# Designing a nanobody against a DUF3806 protein

The target is the DUF3806 domain-containing protein from Maricaulis sp.

Target sequence: MDHQSDQAGSDAGAEAGSIRDMNDADRAELDRLRAVLHDAAGLSNGNLPGWSDIDRIYAGVLEAGIDPEAPEPAMQVLESVSIGMGDLIVRDHGYDWVAVEADGEVLPAVAREQEEATAVIIPLEWISFHIDEGAEGTLEDLISGALAAMHGEE

Starting nanobody, numbered sequentially: EVQLVESGGGLVQPGGSLRLSCAASGRTFSIVLMGWFRQAPGQEREFVALISVINDKTDYSDSAKGRFTISRDNAKNTVYLQMNSLKPEDTGVYFCAAQRWFRSEFDYWGQGTQVTVSS

The two are predicted to dock like this:
Amino acid sequence: MDHQSDQAGSDAGAEAGSIRDMNDADRAELDRLRAVLHDAAGLSNGNLPGWSDIDRIYAGVLEAGIDPEAPEPAMQVLESVSIGMGDLIVRDHGYDWVAVEADGEVLPAVAREQEEATAVIIPLEWISFHIDEGAEGTLEDLISGALAAMHGEE
Amino acid sequence: EVQLVESGGGLVQPGGSLRLSCAASGRTFSIVLMGWFRQAPGQEREFVALISVINDKTDYSDSAKGRFTISRDNAKNTVYLQMNSLKPEDTGVYFCAAQRWFRSEFDYWGQGTQVTVSS
């Protein structure tokens, strides 16, 4: 089977979850979010935020919560954390950035080709899933565990 | 995709109480905000109450403050609206709504549940 059941259920009528190479607009959006993350982390330009940086910011968002009357600042910070996590997965685990088209939207994702399939992580959905599950621990520890289970080590 | 199902509407006398429920199913992890909107006959749909999925922070319309309480059951993906001291002007269809991460609008809506406050 070459498509998922969630693709068949989309109200948009298009096949959801298709993977494509990033275009210039996708890359520009990544750069915008990287700048948001650098500002939140208080880092000098040019340095990639490390796991400790993104985990500190992530914990801060969880502690503060999302204000329903003005959710956008916290959502933007968390979106930037997701891009930072993706960058570290690319750096540390041999993934590459791609775009996933789902539900009429474009989602930044990281992918690594495997023998019979492509491993794909959509960092924001991954983070939101773990928030929803009440997962404890750092993003670094959680992703390391997930990747070890997925690939059989680390 | 997320599905929202409301329940708990009905007919009540002024001063009475009702508790509305909204059960979310499907890709519920994609939701950042849930809440309630209402539409009275001849009126535009209006905000009533919202709750966020992190730390359950809330916001209320002026008409709801002090009378209505929104709450969430984390284990069941269910949001409640406790409505006390109901007035005839609270009459309308109450819609559950959800906003996904990185959306500026509420993407998912229930079918609505009728609340009628009448002598």
């Amino acid at each position: 089977m070459d498509h998922q059941s969630d693709q068949a259920g989309s109200d948009a009528g298009a096949e959801a979850g298709s993977i494509r190479d990033m275009n210039d607009a996708d890359r520009a959006e990544l750069d915008r979010l990287r700048a948001v993350l650098h500002d939140a982390a208080g880092l000098s330009n040019g340095n990639l935020p490390g796991w400790s940086d993104i985990d500190r910011i992530y914990a801060g968002v969880l502690e503060a919560g999302i204000d329903p009357e003005a959710p956008e600042p916290a959502m933007q910070v968390l979106e930037s954390v997701s891009i930072g996590m993706g960058d570290l997965i690319v750096r540390d685990h041999g993934y590459d950035w791609v775009a996933v088209e789902a539900d009429g939207e474009v989602l930044p994702a990281v992918a690594r080709e495997q023998e019979e399939a492509t491993a794909v992580i959509i960092p924001l959905e991954w983070i939101s899933f773990h928030i929803d599950e009440g997962a404890e621990g750092t993003l670094e520890d959680l992703i390391s565990g997930a990747l070890a289970a997925m690939h059989g080590e680390e | 995709e997320v599905q929202l199902v409301e329940s708990g509407g009905g007919l009540v006398q002024p001063g009475g109480s009702l508790r509305l429920s909204c059960a979310a199913s499907g890709r519920t992890f994609s939701i950042v905000l849930m809440g309630w909107f209402r539409q009275a006959p001849g009126q535009e749909r209006e905000f009533v109450a919202l709750i966020s999925v992190i730390n359950d922070k809330t916001d209320y319309s002026d008409s709801a403050k002090g009378r209505f309480t929104i709450s969430r059951d984390n284990a069941k993906n269910t949001v409640y609206l406790q409505m006390n001291s109901l007035k005839p002007e609270d009459t309308g269809v109450y819609f559950c709504a959800a906003q996904r991460w990185f959306r500026s609008e509420f993407d998912y809506w229930g079918q609505g549940t009728q609340v009628t406050v009448s002598s």

The structures and changes in binding described here are all computed predictions, not measurements.

## CDR2 and its CDR1 neighbours

Trial 1. The binder's I54 rests against target L62, G65, I66 and I131. What happens when I54V trims it by one carbon?

Result: The variant ranks higher and becomes the template, the design that later trials build on and are compared with. Valine keeps the first three contacts, while binder W101 takes over I131. The smaller side chain may let the loops settle more comfortably.

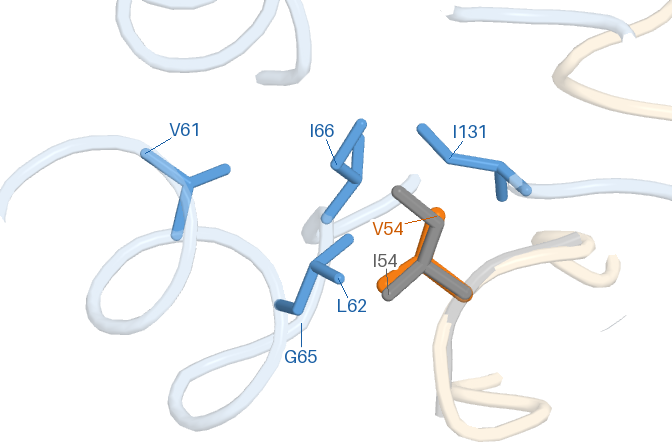
I54V beside target L62, G65, I66 and I131, with the old side chain gray, the new one orange and target residues blue. These views use one predicted model apiece and draw its polar contacts as dashes; the discussion ignores those that don't recur across predictions.

Trial 2. Binder L33 lies against target P68 and P71. Does moving its branch point with L33I matter?

Result: It ranks about level, so the template stays. Isoleucine meets both prolines, which apparently accept either shape.

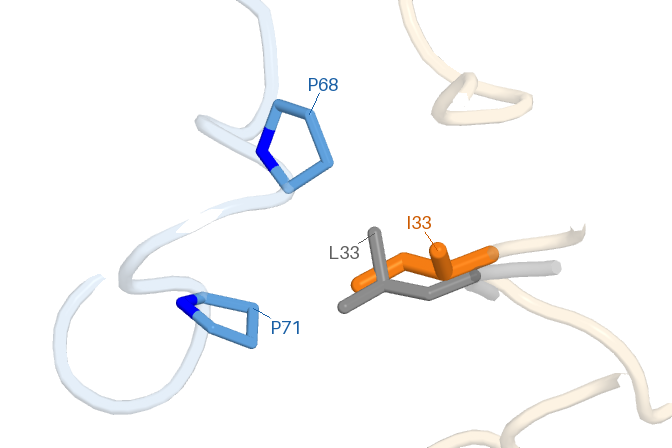
L33I beside target P68 and P71.

Trial 3. Binder V32 touches target M75, L50 touches P68, and K57 meets G65 while hydrogen-bonding to A64's backbone. What do V32A, L50A and K57R do together?

Result: The design scores above the template and replaces it. Both alanines only graze their partners, but arginine keeps lysine's contacts, adds I66 and forms a salt bridge with target D67. That reach could explain the gain, though no mutation is tested alone.

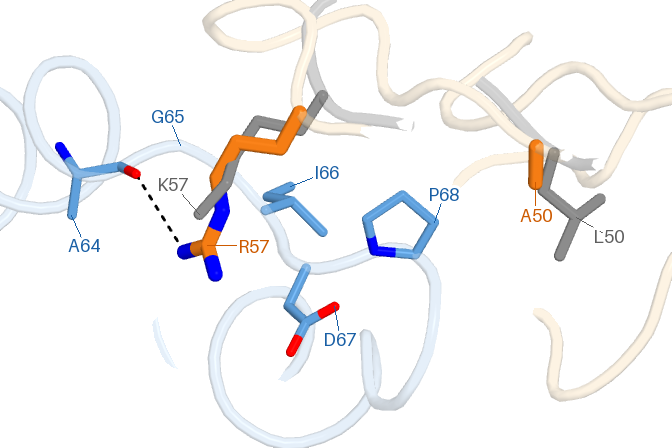
K57R and L50A beside target A64 through P68.

## CDR1 and CDR3 along the helices

Trial 4. The ring of binder F29 covers target S128, F129 and D132. How does F29P fare?

Result: It is expected to be a much weaker binder and is dropped. Proline finds no lasting contact, and a new one between binder K76 and target D132 seems poor compensation.

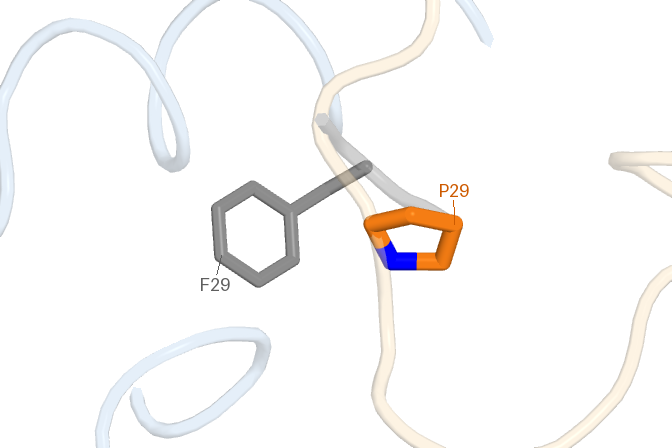
F29P, with the old binder laid onto the new pose and no target residue near enough to draw.

Trial 5. Binder S52 hydrogen-bonds to target I66's backbone, Q99 brushes P71 and M75, and R103 pairs with E105. What if F29P comes with S52A, Q99R and R103S?

Result: This combination ranks higher, and all four mutations enter the template. The binder shifts, and P29 now meets target E125 and F129, with a backbone hydrogen bond to S128. A52 stays against I66 and S103 gives up E105, while binder R99 and R72 form salt bridges with target E72 and D132, respectively. Proline's value probably depends on this new pose, but the credit cannot be divided.

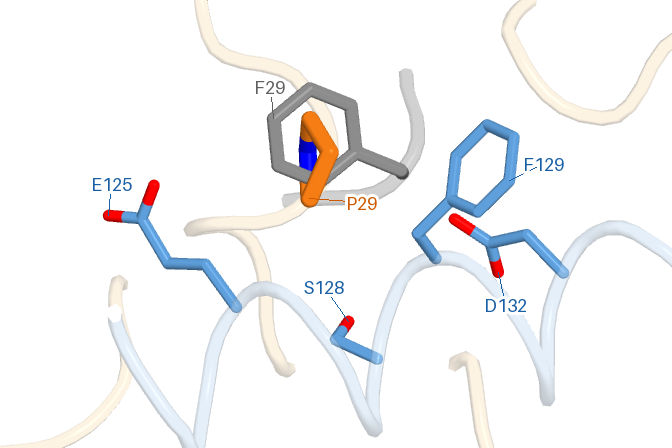
F29P beside target E125, S128, F129 and D132.

Trial 6. Binder T28 has no regular partner, V53 grazes target I131 and D132, R100 pairs with E105, and F102 lies against E79, P108 and L124. What follows from T28K, V53L, R100H and F102M?

Result: The variant scores far below the template. No reliable pose emerges, so losing the charge and the aromatic packing is only a possible cause.

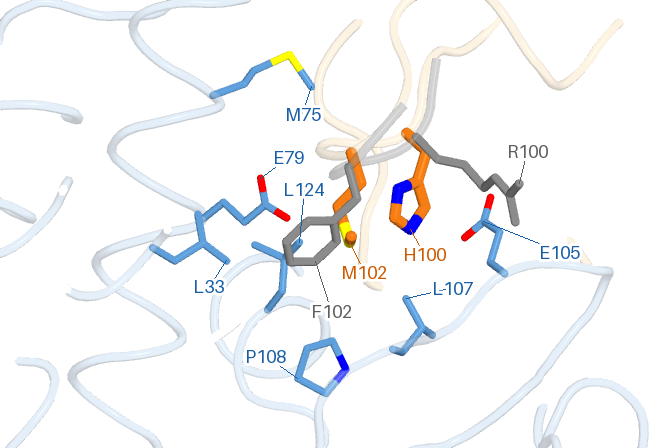
F102M and R100H near target E79, E105, P108 and L124.

Trial 7. Binder L33 touches target P68, P71 and M75, R57 runs along A64 to D67, D59 meets P68 and E69, and R99 pairs with E72. Where do L33F, R57E, D59E and R99Y leave the design?

Result: It ranks far lower, with no dependable placement. Removing two arginines and adding an acid plausibly clashes with this negatively charged surface.

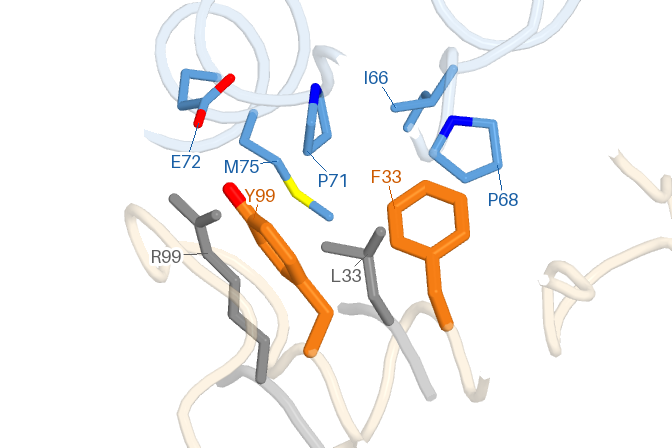
L33F and R99Y near target P68, P71, E72 and M75.

## Around the target's acidic side chains

Trial 8. Binder V53 lightly touches target I131 and D132. What does removing its side chain with V53G do?

Result: The ranking hardly moves, and the template keeps valine. Glycine's contact is similarly faint, suggesting that valine contributes little.

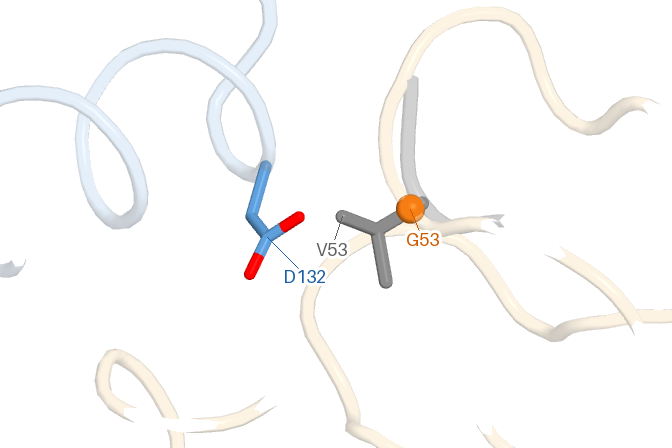
V53G beside target D132.

Trial 9. Binder R100 forms a salt bridge with target E105. How does R100K compare?

Result: The two score about the same, and arginine stays. Lysine preserves the bridge, so charge seems to matter more than shape.

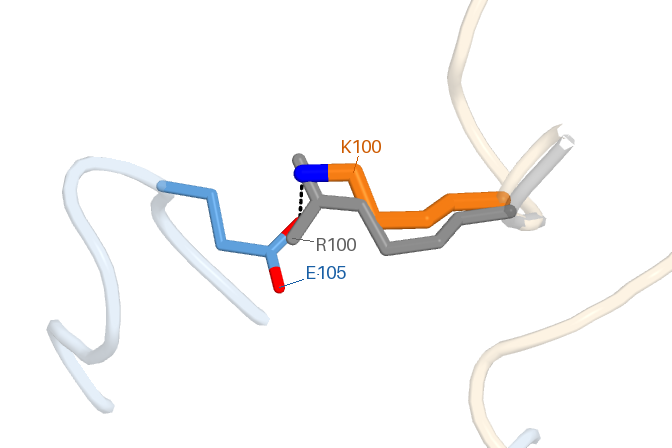
R100K beside target E105.

Trial 10. Binder A52 rests on target I66, V53 skims I131 and D132, and D59 touches P68 and the like-charged E69. What would you expect of A52V, V53K and D59M?

Result: Predicted binding is much weaker. Yet V52 adds target P68, K53 bonds to S128 and D132, and M59 keeps its contacts without the repulsion. Binder L33 does lose P68, but the contacts do not explain so large a fall.

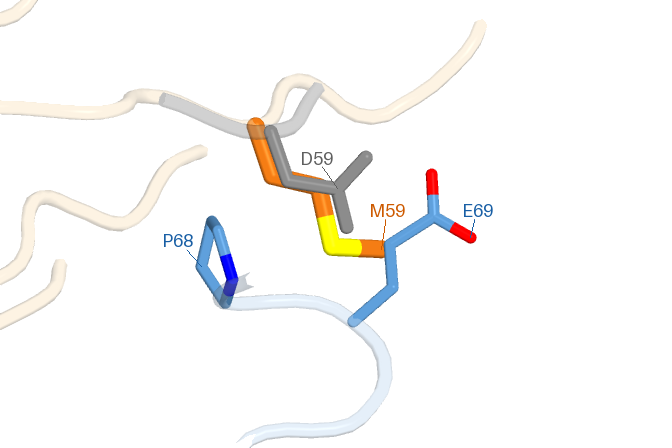
D59M beside target P68 and E69.

Trial 11. Binder R27 pairs with target E125. What happens when R27W trades charge for a large ring?

Result: The variant ranks lower and is set aside. Tryptophan holds no stable contact, so the lost salt bridge is the likely cost.

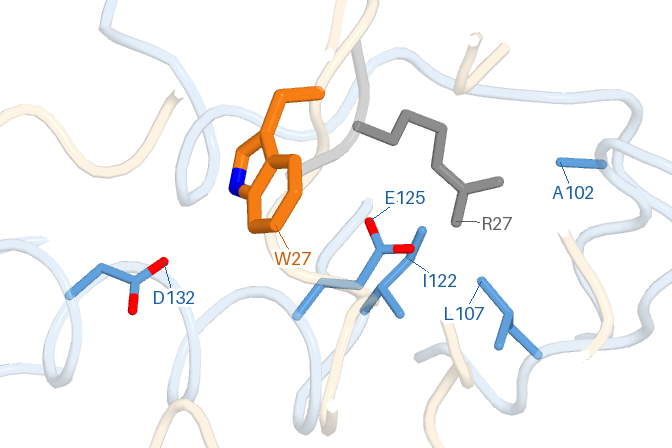
R27W with target A102, L107, I122, E125 and D132.

Trial 12. Binder V53 still only brushes target I131 and D132. Does the extra carbon of V53I change anything?

Result: It scores roughly even with the template and is not adopted. Isoleucine also skims both residues, apparently adding no useful packing.

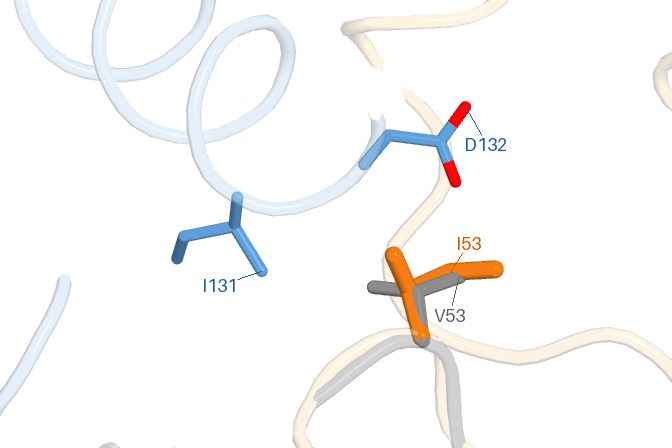
V53I beside target I131 and D132.

## The CDR3 aromatics

Trial 13. Binder P29 meets target E125, S128 and F129, L33 meets P68, P71 and M75, and F102 meets E79, P108 and L124. How do P29R, L33Q and F102L fare?

Result: They rank far lower, and the binder cannot be placed with confidence. Three nonpolar contact residues change at once, and any could be responsible.

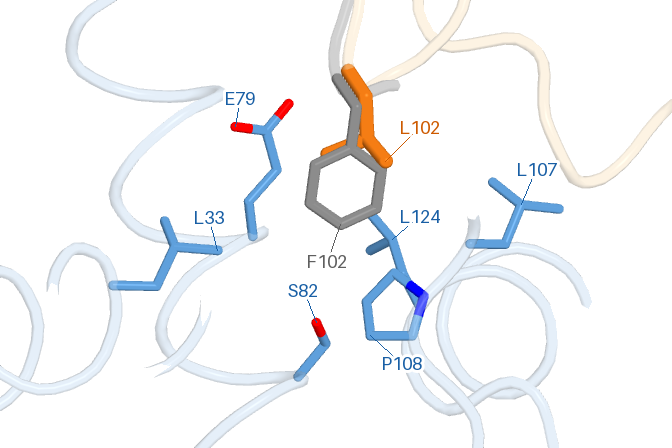
F102L laid onto the earlier design's pose, near target E79, L107, P108 and L124.

Trial 14. Binder R27 pairs with target E125, V53 grazes I131 and D132, and N55 hydrogen-bonds to E63's backbone. Binder W101 sits among I66, M75, L78 and L124, hydrogen-bonding to S128. What about R27L, V53F, N55F and W101Y?

Result: This design is expected to be a far weaker binder, and its pose is uncertain. Tyrosine may not fill tryptophan's site, though the other mutations could matter as much.

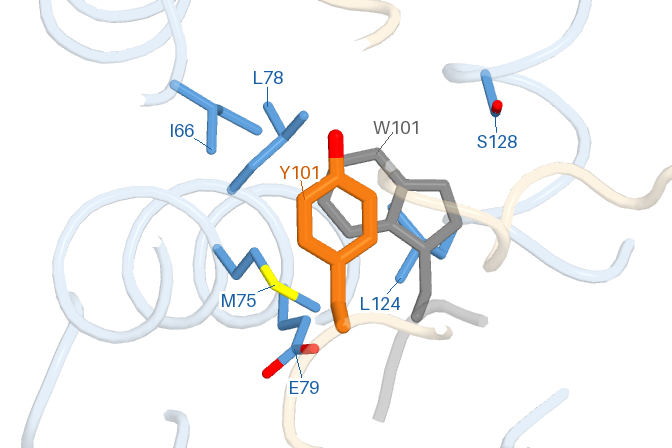
W101Y laid onto the earlier design's pose, near target I66, M75, L78, L124 and S128.

Trial 15. Binder F102 lies against target E79, P108 and L124, with a backbone hydrogen bond to E79. What does adding a hydroxyl through F102Y do?

Result: The variant ranks higher and becomes the template. Tyrosine loses that hydrogen bond but keeps the packing and reaches target L107, while binder R27 gains a salt bridge with E105. The longer side chain probably suits this partly polar patch.

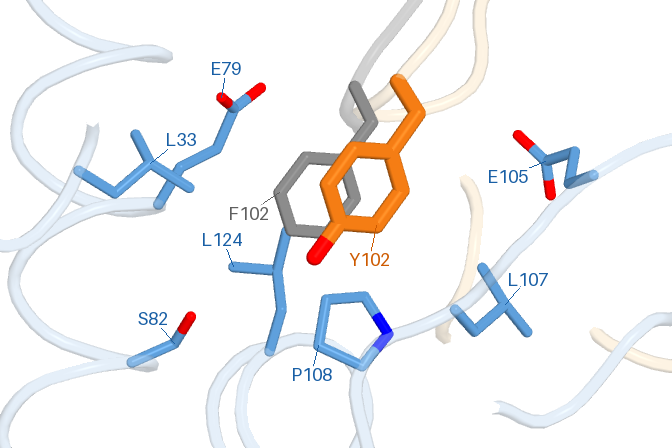
F102Y among target E79, S82, E105, L107, P108 and L124.

## The rim of the interface

Trial 16. Binder S30 only just reaches target E125. What happens when S30A removes its hydroxyl?

Result: It scores far below the template. Alanine settles against E125, but binder R27 loses its bridges to target D103 and E105, and binder E1 loses its hydrogen bond to D103. Serine may help position the loop for those contacts.

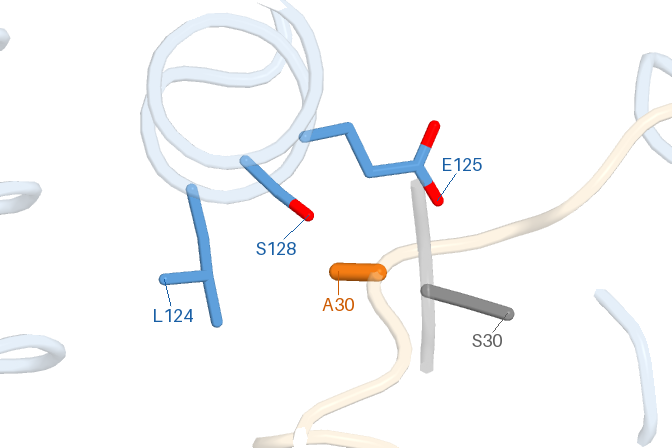
S30A beside target L124, E125 and S128.

Trial 17. Binder P29 rests on target E125 and F129, S30 brushes E125, R57 bonds to A64 and D67, and T58 grazes P68. What comes of P29G, S30M, R57S and T58E?

Result: The design ranks lower. M30 meets target L107 and E125, but G29 keeps only its backbone bond to S128, and S57 and E58 make scant contact. Binder R27 again loses D103 and E105. The lost bridges and packing probably outweigh the additions.

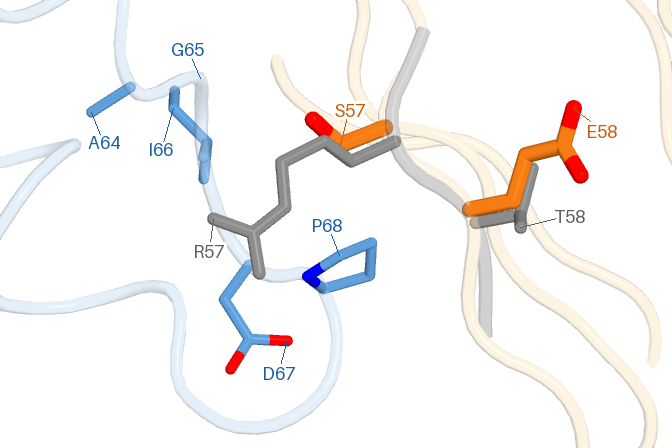
R57S and T58E beside target A64 through P68.

Trial 18. Binder S30, S103 and Y108 skim target E125, M75 and D103, respectively, while D59 touches P68 and E69. How do S30D, D59Q, S103G and Y108F compare with the template?

Result: They score far below it, without a trustworthy pose. An aspartate near E125 could be repelled, but the cause is not isolated.

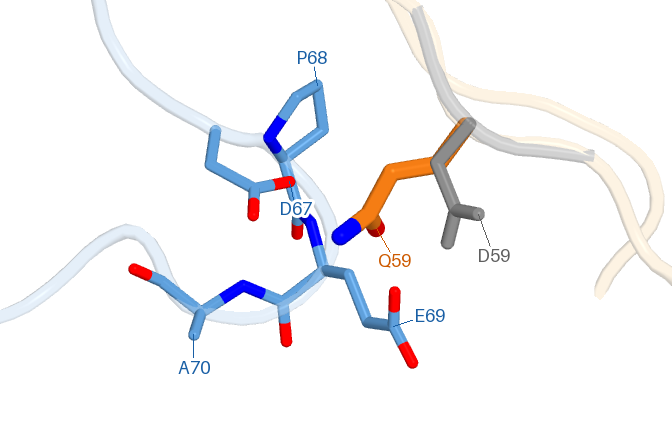
D59Q laid onto the earlier design's pose, near target D67 through A70.

## The whole interface

The best design is the template from trial 15, which ranks far higher than the start. It carries F29P, V32A, L50A, S52A, I54V, K57R, Q99R, F102Y and R103S.

Final sequence: EVQLVESGGGLVQPGGSLRLSCAASGRTPSIALMGWFRQAPGQEREFVAAIAVVNDRTDYSDSAKGRFTISRDNAKNTVYLQMNSLKPEDTGVYFCAARRWYSSEFDYWGQGTQVTVSS

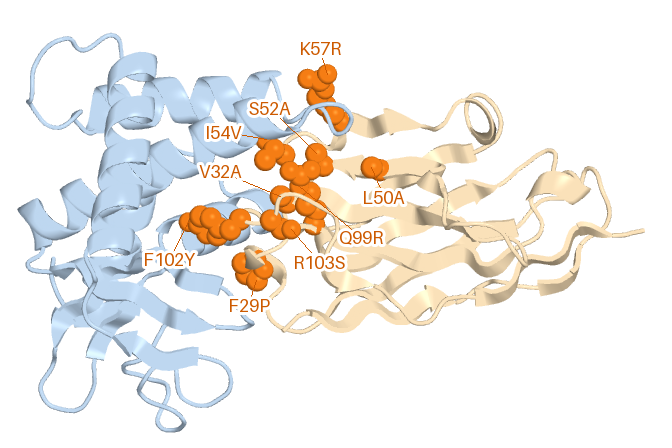
The final complex, with the target pale blue, the binder pale orange and side chains that differ from the start as orange spheres.

The predictions favor nonpolar packing surrounded by positive charge. Binder W101 occupies the patch formed by target I66, M75, L78 and L124, and tyrosine is preferred to phenylalanine at 102. A compact valine at 54 fits against target V61, L62, G65 and I66, while leucine or isoleucine at 33 covers P68 and P71. Proline at 29 is favored only with its accompanying mutations.

Around this core, binder arginines meet target acids: R27 with D103, E105 and E125, R57 with D67, R72 with D132, R99 with E72, and R100 with E105. Lysine serves about equally at 100, and position 53 accepts glycine, valine or isoleucine.

The predictions argue against tryptophan at 27 and against replacing S30, despite its faint contact. Combinations that strip several arginines or alter several packing residues at once can also fare poorly, and a new contact is no guarantee of stronger predicted binding.